Mutations in a nanobody designed against a bacterial Clp ATPase C-terminal domain

The starting design was a 118-residue nanobody (VHH), modelled with its CDR3 loop and part of its framework lying against a helix and neighboring strands of the target, a bacterial Clp ATPase C-terminal domain-containing protein. All structures and effects on binding were predicted by computation, and none was measured experimentally.

Target sequence: MLKEQLREIGKIQVSMLAKRLEDKNMDLALSDAALDFLAEVGYDPVYGARPLKRAIQKELETKIAKAILRGEFHNGDTIFVDVELERLSFKKAG

Starting nanobody sequence: QVQLVESGGGLVQPGGSLRLSCAASGFTFSDYSMNWYRQVPGQGLEWVTSIDIDGTTYYADSVKGRFTVSRDNPKSTVSLQMNSLKPEDTGVYYCMALSEGKFLVFHWGQGTQVTVSS

This is the structural model for those sequences.
């Protein structure tokens, strides 16, 4: 499966997470590098793009949910997702 | 405040037509690609069509030749003309705006119901 195909699948999956966050009055902004990171960790030459949905759940959805519970994000915030030191970072200021 | 408001949904017979509209405010509309998704009963969210900032259009195979997407940047609207509707087109249709600058930014509408039933 080509990298570009994984990126497009990743955009669709991340947009669904963004929709759920909008229901909670939060916005999601994802860097191009973060999309590449998710495509890389979610690629498997045997299983293709199947692990990508799981990777997005683990690396984005669960981590954002925990950050909200810790009070790091509130209503009206935009959650900026980028890559720092080979990990996803989550910040609210641009 | 960012807002996307879909309209034009309704009940239609198979073979009929509907035109959906999505009105945008609170962001620079011309910088966003506009996308239509649908939530089909018993299934997940499905991409339907996209129109890029330069006006290039893309369609899912299941709607190609039947659906036409267009945008009107001065009015900040995107429209979806749906012809030759089938019962499998039934669902809630969502408009989604995507900006692909340094960050991918997503904005979603609240949806409009389309029901195709004999």
């Amino acid at each position: 499966m080509l990298k570009e195909q994984l990126r497009e699948i990743g955009k669709i999956q991340v947009s669904m997470l963004a929709k759920r966050l909008e229901d909670k009055n939060m916005d999601l902004a994802l860097s191009d590098a973060a999309l590449d990171f998710l495509a890389e960790v979610g690629y498997d030459p045997v299983y293709g793009a199947r692990p990508l949905k799981r990777a997005i759940q683990k690396e984005l959805e669960t981590k954002i949910a925990k950050a909200i519970l810790r009070g790091e994000f509130h209503n009206g915030d935009t959650i900026f997702v980028d890559v720092e030191l080979e990990r996803l970072s989550f910040k609210k200021a641009g | 405040q960012v807002q996307l408001v879909e309209s034009g949904g309704g009940l239609v017979q198979p073979g009929g037509s509907l035109r959906l509209s999505c009105a945008a405010s609170g962001f620079t509309f011309s910088d966003y690609s506009m996308n239509w998704y649908r939530q089909v009963p018993g299934q997940g969210l499905e991409w339907v069509t996209s129109i890029d900032i330069d006006g290039t259009t893309y369609y899912a195979d299941s709607v190609k030749g039947r659906f036409t997407v267009s945008r009107d940047n001065p009015k900040s609207t995107v429209s979806l003309q749906m012809n030759s509707l089938k019962p499998e087109d039934t669902g809630v249709y969502y408009c989604m705006a995507l900006s692909e600058g340094k960050f991918l930014v997503f904005h979603w509408g609240q949806g409009t119901q389309v029901t195709v039933s004999s």

Residues were numbered sequentially along each chain, without an antibody numbering scheme. Along the target helix, binder Phe106 rested against Val14, Ser15 and Ala18, and binder Glu100 formed a salt bridge with Lys11. Framework Trp108 lay across target Ser15, Lys19 and Glu22, with hydrogen bonds to the serine and glutamate, while framework Leu45 and Tyr94 met target Met16 and Lys19, respectively. On the strands, binder Phe103 covered target Ala29, Leu30, Ser31 and Phe80, and binder Leu104 sat against target Leu30, joined to it by a backbone hydrogen bond. Each variant was made from the best binder so far, the current lead, and compared with it.

The first mutation, phenylalanine 106 to isoleucine, was predicted to impair binding. The aromatic ring had covered target Val14, Ser15 and Ala18, and a smaller, branched side chain may have fitted that helical surface less well. The variant could not be placed reliably on the target, so its contacts remained unknown.

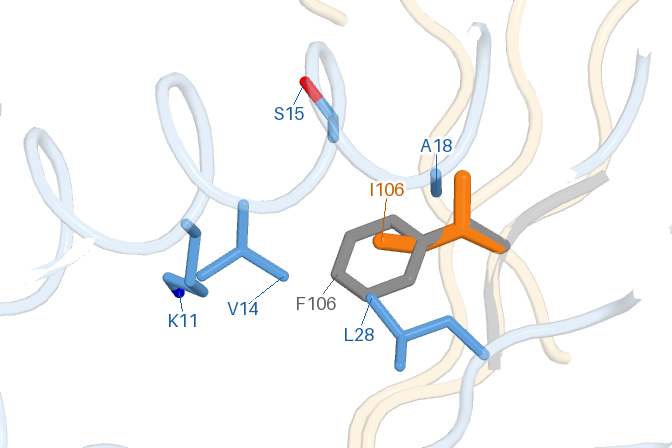
Phenylalanine 106 to isoleucine, with the old side chain in gray, the new one in orange, and target Lys11, Val14, Ser15, Ala18 and Leu28 in blue. Each close-up shows one of several predicted models, with close polar atoms joined by dashes; the text counts only contacts that most of the models share.

With valine 105 to isoleucine, the modelled interface improved, and this variant became the current lead. Valine had only grazed target Leu28, and isoleucine made no consistent contact. Neighboring binder Leu104, however, gained contact with target Lys11, suggesting an indirect benefit through the seating of the loop.

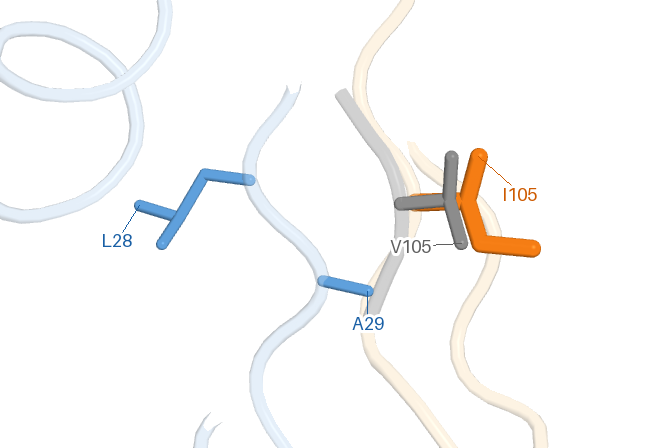
Valine 105 to isoleucine, beside target Leu28 and Ala29.

Predicted affinity decreased sharply on changing phenylalanine 106 to glutamate. No dependable binding geometry emerged. A carboxylate would be costly to bury against target Val14 and Ala18, whose nonpolar side chains could not replace the water around it.

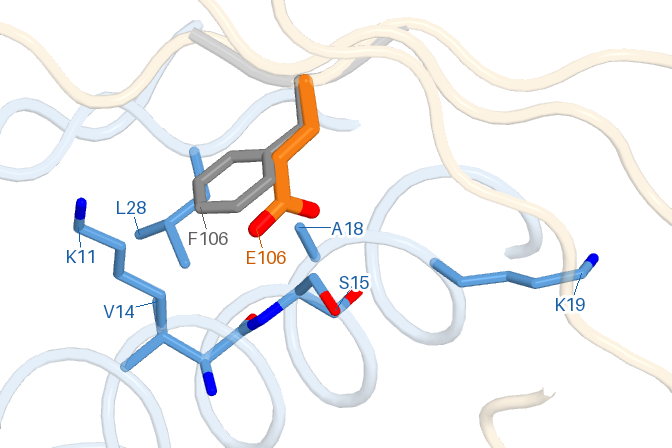
Phenylalanine 106 to glutamate, overlaid on the earlier design's pose, with target Val14, Ser15, Ala18 and their neighbors.

Leucine 98 to phenylalanine was computed to be strongly unfavorable. Leucine had made only marginal contact with target Lys11, and the variant's placement was uncertain, so the contacts did not explain the size of the loss. The bulkier ring may have disturbed the base of CDR3.

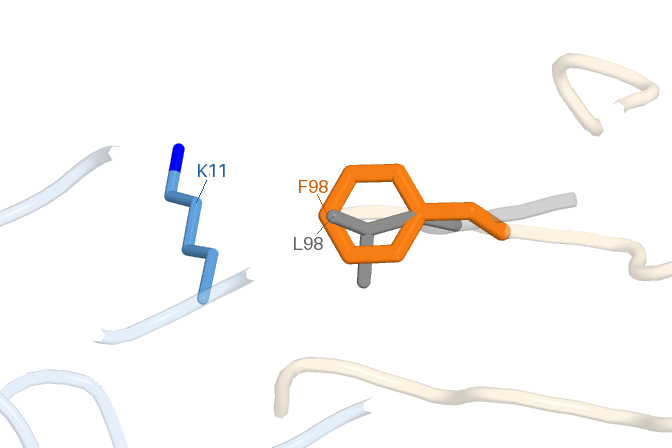
Leucine 98 to phenylalanine, near target Lys11.

Phenylalanine 103 to tyrosine increased predicted affinity and was carried forward. The ring kept its contacts with target Ala29, Leu30, Ser31 and Phe80, and the residue now also touched and hydrogen-bonded to target Asp82. The added hydroxyl probably helped by supplying a donor for an acidic group at the edge of the patch without sacrificing aromatic packing.

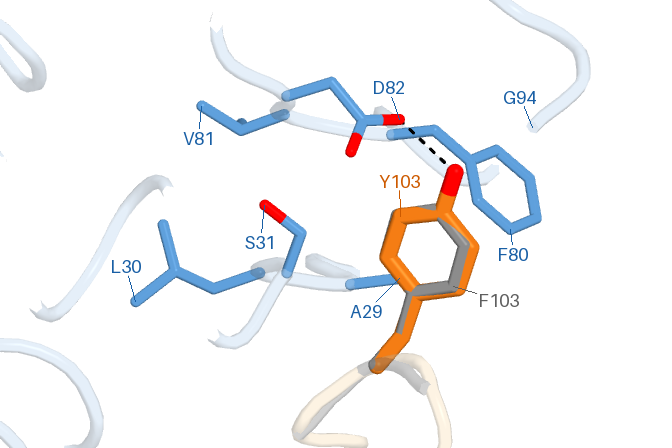
Phenylalanine 103 to tyrosine, among target residues including Ala29, Leu30, Ser31, Phe80 and Asp82.

Lysine 102 to arginine left predicted binding essentially unchanged and was not retained. Lysine had lightly brushed target Leu30, Ser31 and Asp32, whereas arginine formed a backbone hydrogen bond with that aspartate. This bond involved only main-chain atoms, so the new side chain apparently added little.

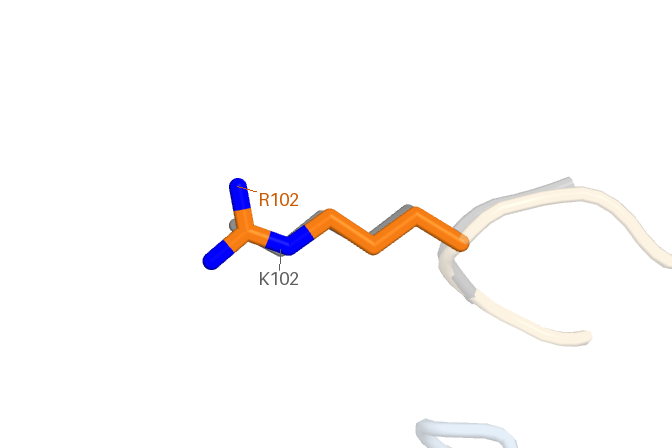
Lysine 102 to arginine, with no target residue close enough to be drawn.

On mutation of tyrosine 103 to valine, the modelled interface deteriorated. Valine still reached target Ala29 and Phe80 but gave up Leu30, Ser31 and Asp82, including the hydrogen bond. Binder Leu104 also lost contact with target Leu35. Valine appeared too short to span the strand surface.

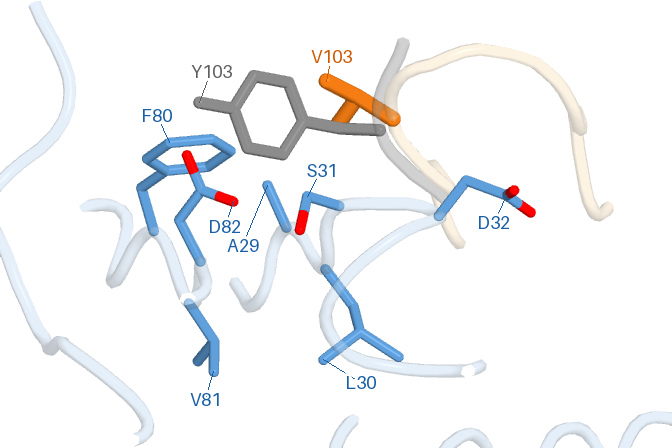
Tyrosine 103 to valine, with target Ala29 to Asp32 and Phe80 to Asp82.

Tyrosine 103 to phenylalanine, combined with phenylalanine 106 to tyrosine, was predicted to impair binding severely. Position 103 lost its interactions with target Asp82. Binder Tyr106 stayed against target Val14, Ser15 and Ala18 and added a hydrogen bond to the backbone of target Lys11, which evidently did not compensate. Undoing the earlier gain probably accounted for part of the loss, and a hydroxyl may have suited the helix site poorly, but Tyr106 was not tested alone.

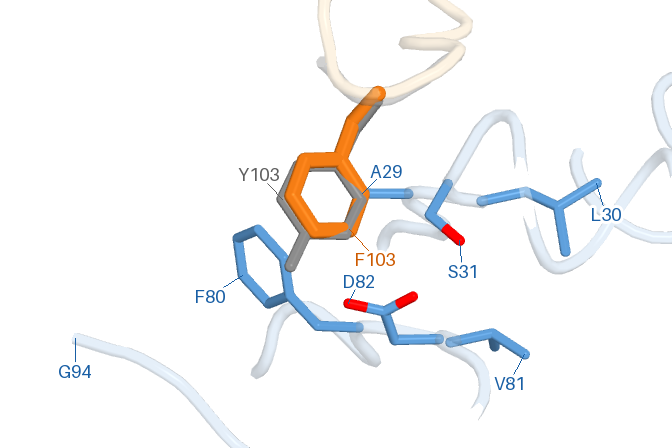
Tyrosine 103 to phenylalanine, with target Ala29 to Ser31, Phe80 to Asp82, and Gly94.

Tyrosine 103 to methionine was computed to be unfavorable. Like valine, methionine retained only target Ala29 and Phe80. Elsewhere, binder Leu45 gained contact with target Met16, while binder Trp108 lost its packing against target Glu22. A longer, flexible hydrophobic chain thus seemed no substitute for a flat ring bearing a hydroxyl.

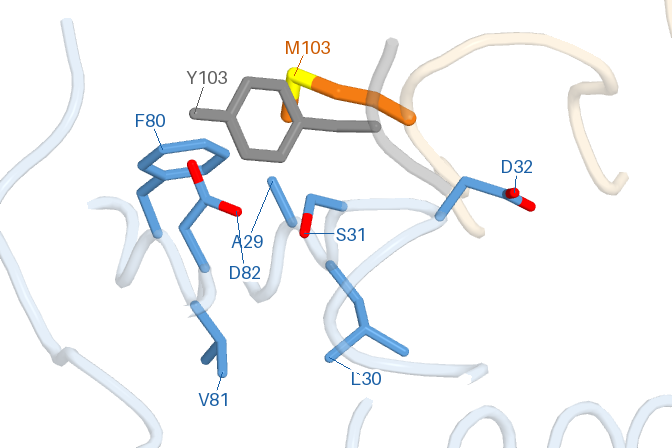
Tyrosine 103 to methionine, alongside target Ala29 to Asp32 and Phe80 to Asp82.

Changing lysine 102 to histidine made no appreciable difference to predicted affinity, and the current lead stood. As with arginine, glancing contacts gave way to a main-chain hydrogen bond with target Asp32. Binder Leu104 meanwhile lost packing against target Leu30 and Leu35, which may have offset any benefit.

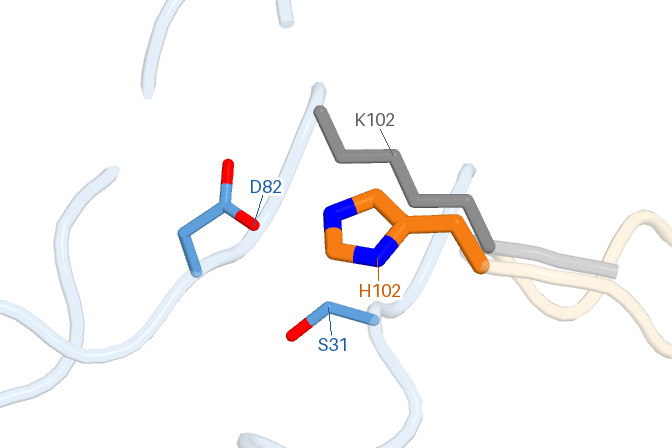
Lysine 102 to histidine, near target Ser31 and Asp82.

Leucine 104 to valine caused a large decrease in predicted affinity. The backbone hydrogen bond to target Leu30 survived, but packing against target Lys11, Leu30 and Leu35 disappeared. Binder Tyr37 also lost a hydrogen bond to target Ser15, and binder Tyr103 lost packing against target Asp82. Shortening this side chain appeared to unsettle both the helix and strand sides of the interface.

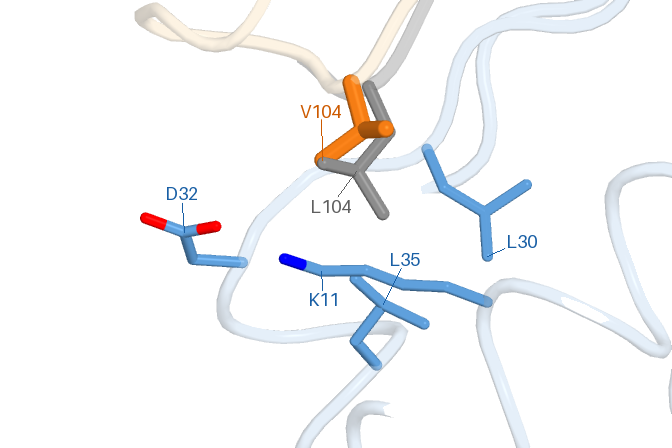
Leucine 104 to valine, with target Lys11, Leu30, Asp32 and Leu35.

Serine 99 to tyrosine was predicted to improve binding and entered the current lead. Neither residue made persistent contact with the target, and the only other change was that binder Leu104 no longer met target Leu35. The contacts did not account for the gain.

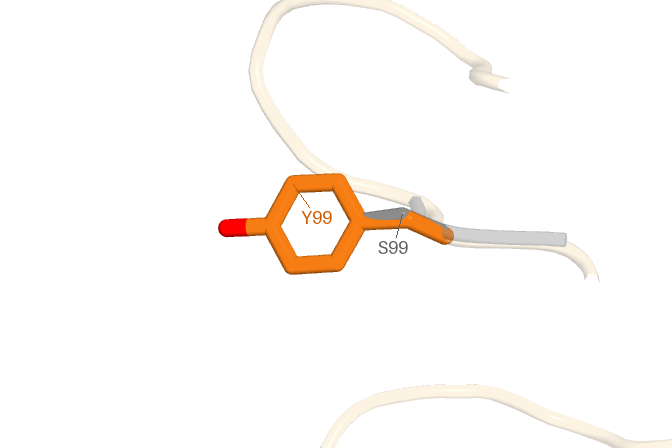
Serine 99 to tyrosine, with no target residue within drawing range.

Aspartate 54 to tyrosine and tyrosine 58 to asparagine were together computed to be favorable, and both were kept. These CDR2 positions had no sustained contact with the target before or after mutation. The benefit was therefore unexplained and could not be assigned to either mutation alone.

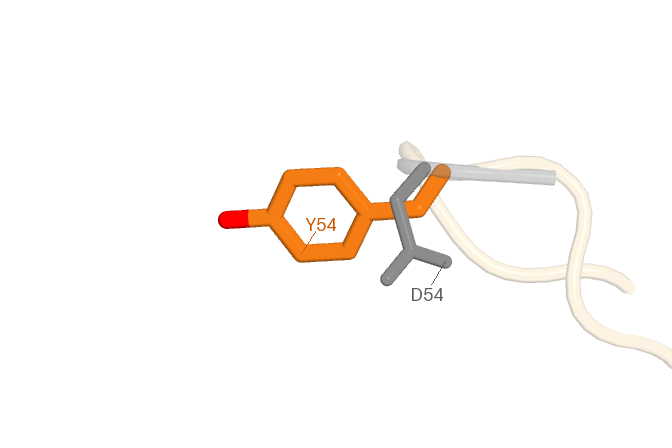
Aspartate 54 to tyrosine, with no target residue near enough to show.

When tyrosine 103 to methionine was paired with leucine 104 to phenylalanine, the modelled interface deteriorated greatly. Methionine kept target Ala29, Leu30, Ser31 and Phe80 but lost Asp82 and Gly94, which tyrosine reached in the current lead. Binder Leu104 had by then shown only its backbone bond to target Leu30. Phenylalanine preserved that bond and added packing against target Lys11, Leu30, Ser31, Asp32 and Leu35, while binder Glu100 and Trp108 lost packing against target Lys11 and Glu22, respectively. Methionine had already been unfavorable alone, so the effect of the new ring was unclear, but its broader contact did not rescue the pair.

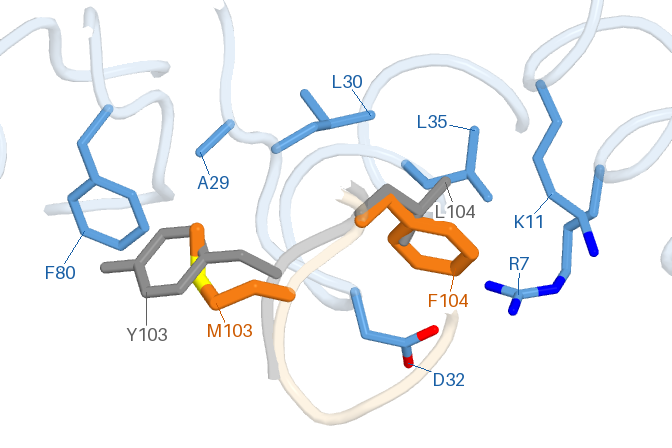
Leucine 104 to phenylalanine and tyrosine 103 to methionine, with target Arg7, Lys11, Ala29, Leu30, Asp32, Leu35 and Phe80.

Leucine 104 to threonine was predicted to impair binding markedly, although the backbone bond to target Leu30 persisted. Binder Tyr37 lost its interactions with target Ser15 and Met16, and binder Glu100 lost packing against target Lys11 and approached the like-charged target Glu8. Binder Ile105 gained contact with target Ala29. The small, polar, branched residue may have shifted the nanobody against the helix.

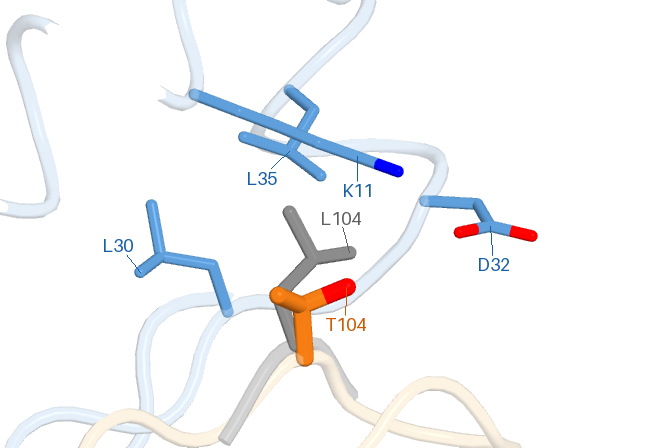
Leucine 104 to threonine, beside target Lys11, Leu30, Asp32 and Leu35.

Leucine 104 to alanine was computed to be highly unfavorable. The bond to target Leu30 again remained, but binder Lys102 lost the backbone bond to target Asp32 that it made in the current lead, and binder Tyr103 lost packing against target Asp82. Because alanine is neither branched nor polar, reduced size was the simplest explanation shared with valine and threonine. Leucine may have supported the loop even when its own side-chain contacts were not consistent.

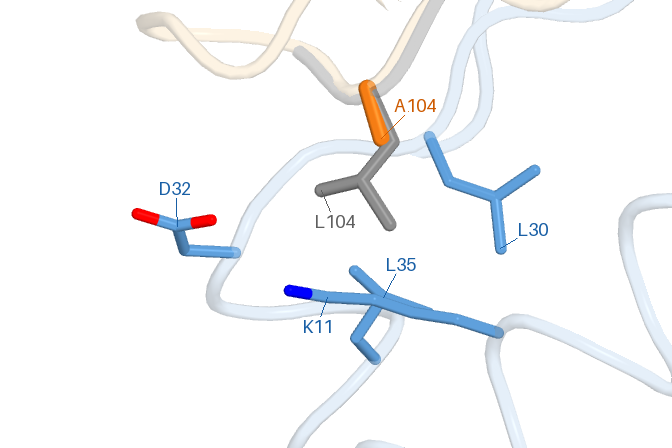
Leucine 104 to alanine, among target Lys11, Leu30, Asp32 and Leu35.

Histidine 107 to serine was predicted to be roughly neutral and was not adopted. A faint contact with target Glu22 vanished, and binder Ile105 gained contact with target Ala29. Despite lying between two aromatic interface residues, the histidine seemed to contribute little.

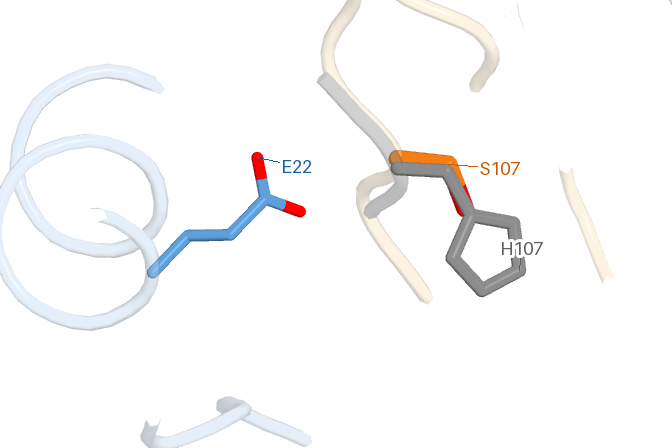
Histidine 107 to serine, near target Glu22.

With phenylalanine 106 to glutamine, predicted affinity decreased steeply. The model gave no reliable arrangement for this complex. Since glutamine is uncharged, charge could not explain all the losses at this position, and the patch at target Val14, Ser15 and Ala18 more likely favored the shape and nonpolar face of a phenyl ring.

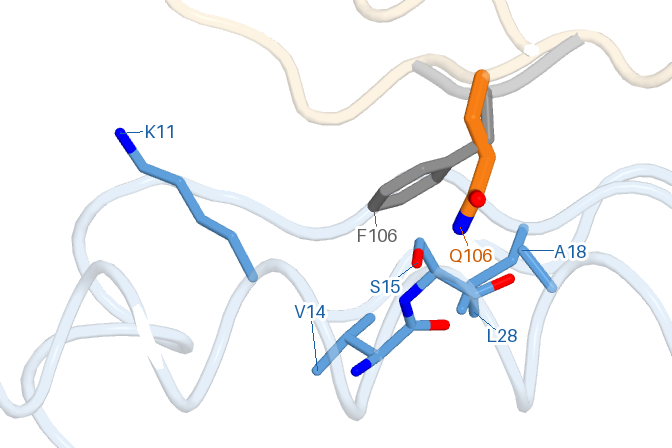
Phenylalanine 106 to glutamine, overlaid on the earlier design's pose, with target Lys11, Val14, Ser15, Ala18 and Leu28.

The best design overall combined valine 105 to isoleucine, phenylalanine 103 to tyrosine, serine 99 to tyrosine, aspartate 54 to tyrosine and tyrosine 58 to asparagine. Its predicted binding was far better than that of the starting nanobody, and its interface was modelled with confidence.

Final nanobody sequence: QVQLVESGGGLVQPGGSLRLSCAASGFTFSDYSMNWYRQVPGQGLEWVTSIDIYGTTNYADSVKGRFTVSRDNPKSTVSLQMNSLKPEDTGVYYCMALYEGKYLIFHWGQGTQVTVSS

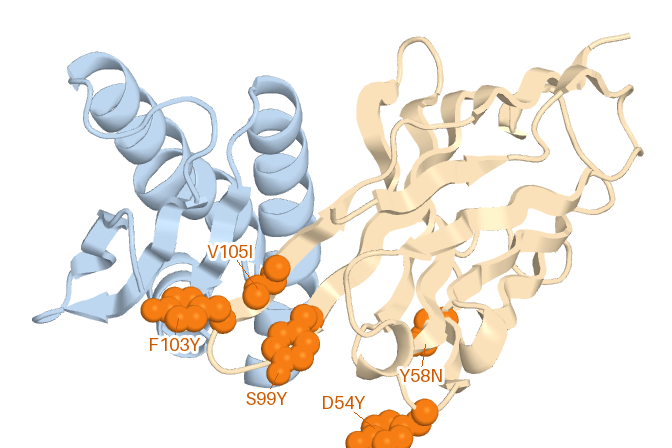
The whole final complex, with the target in pale blue, the binder in pale orange and the side chains that differ from the start as orange spheres.

Taken together, the predictions favored a binder that engaged both the helix and the strands. On the helix, this meant phenylalanine at binder position 106 against target Val14, Ser15 and Ala18. Several binder residues that were never varied accompanied it: Glu100 paired with target Lys11, Trp108 spanned target Ser15, Lys19 and Glu22, Tyr37 met target Ser15 and Met16, and Trp47 and Tyr94 touched target Ile12 and Lys19, respectively. On the strands, the preferred binder residues were Tyr103, with a ring for target Ala29 to Ser31 and Phe80 and a hydroxyl for target Asp82, and Leu104, whose backbone bond to target Leu30 was not enough with a smaller side chain.

The predictions also favored binder Ile105, Tyr99 and the Tyr54 and Asn58 pair, without consistent target contacts to explain why, and they tolerated the substitutions tried at positions 102 and 107. They argued against replacing the phenyl ring at 106, using a nonaromatic residue at 103, shortening the leucine at 104 or introducing phenylalanine at 98.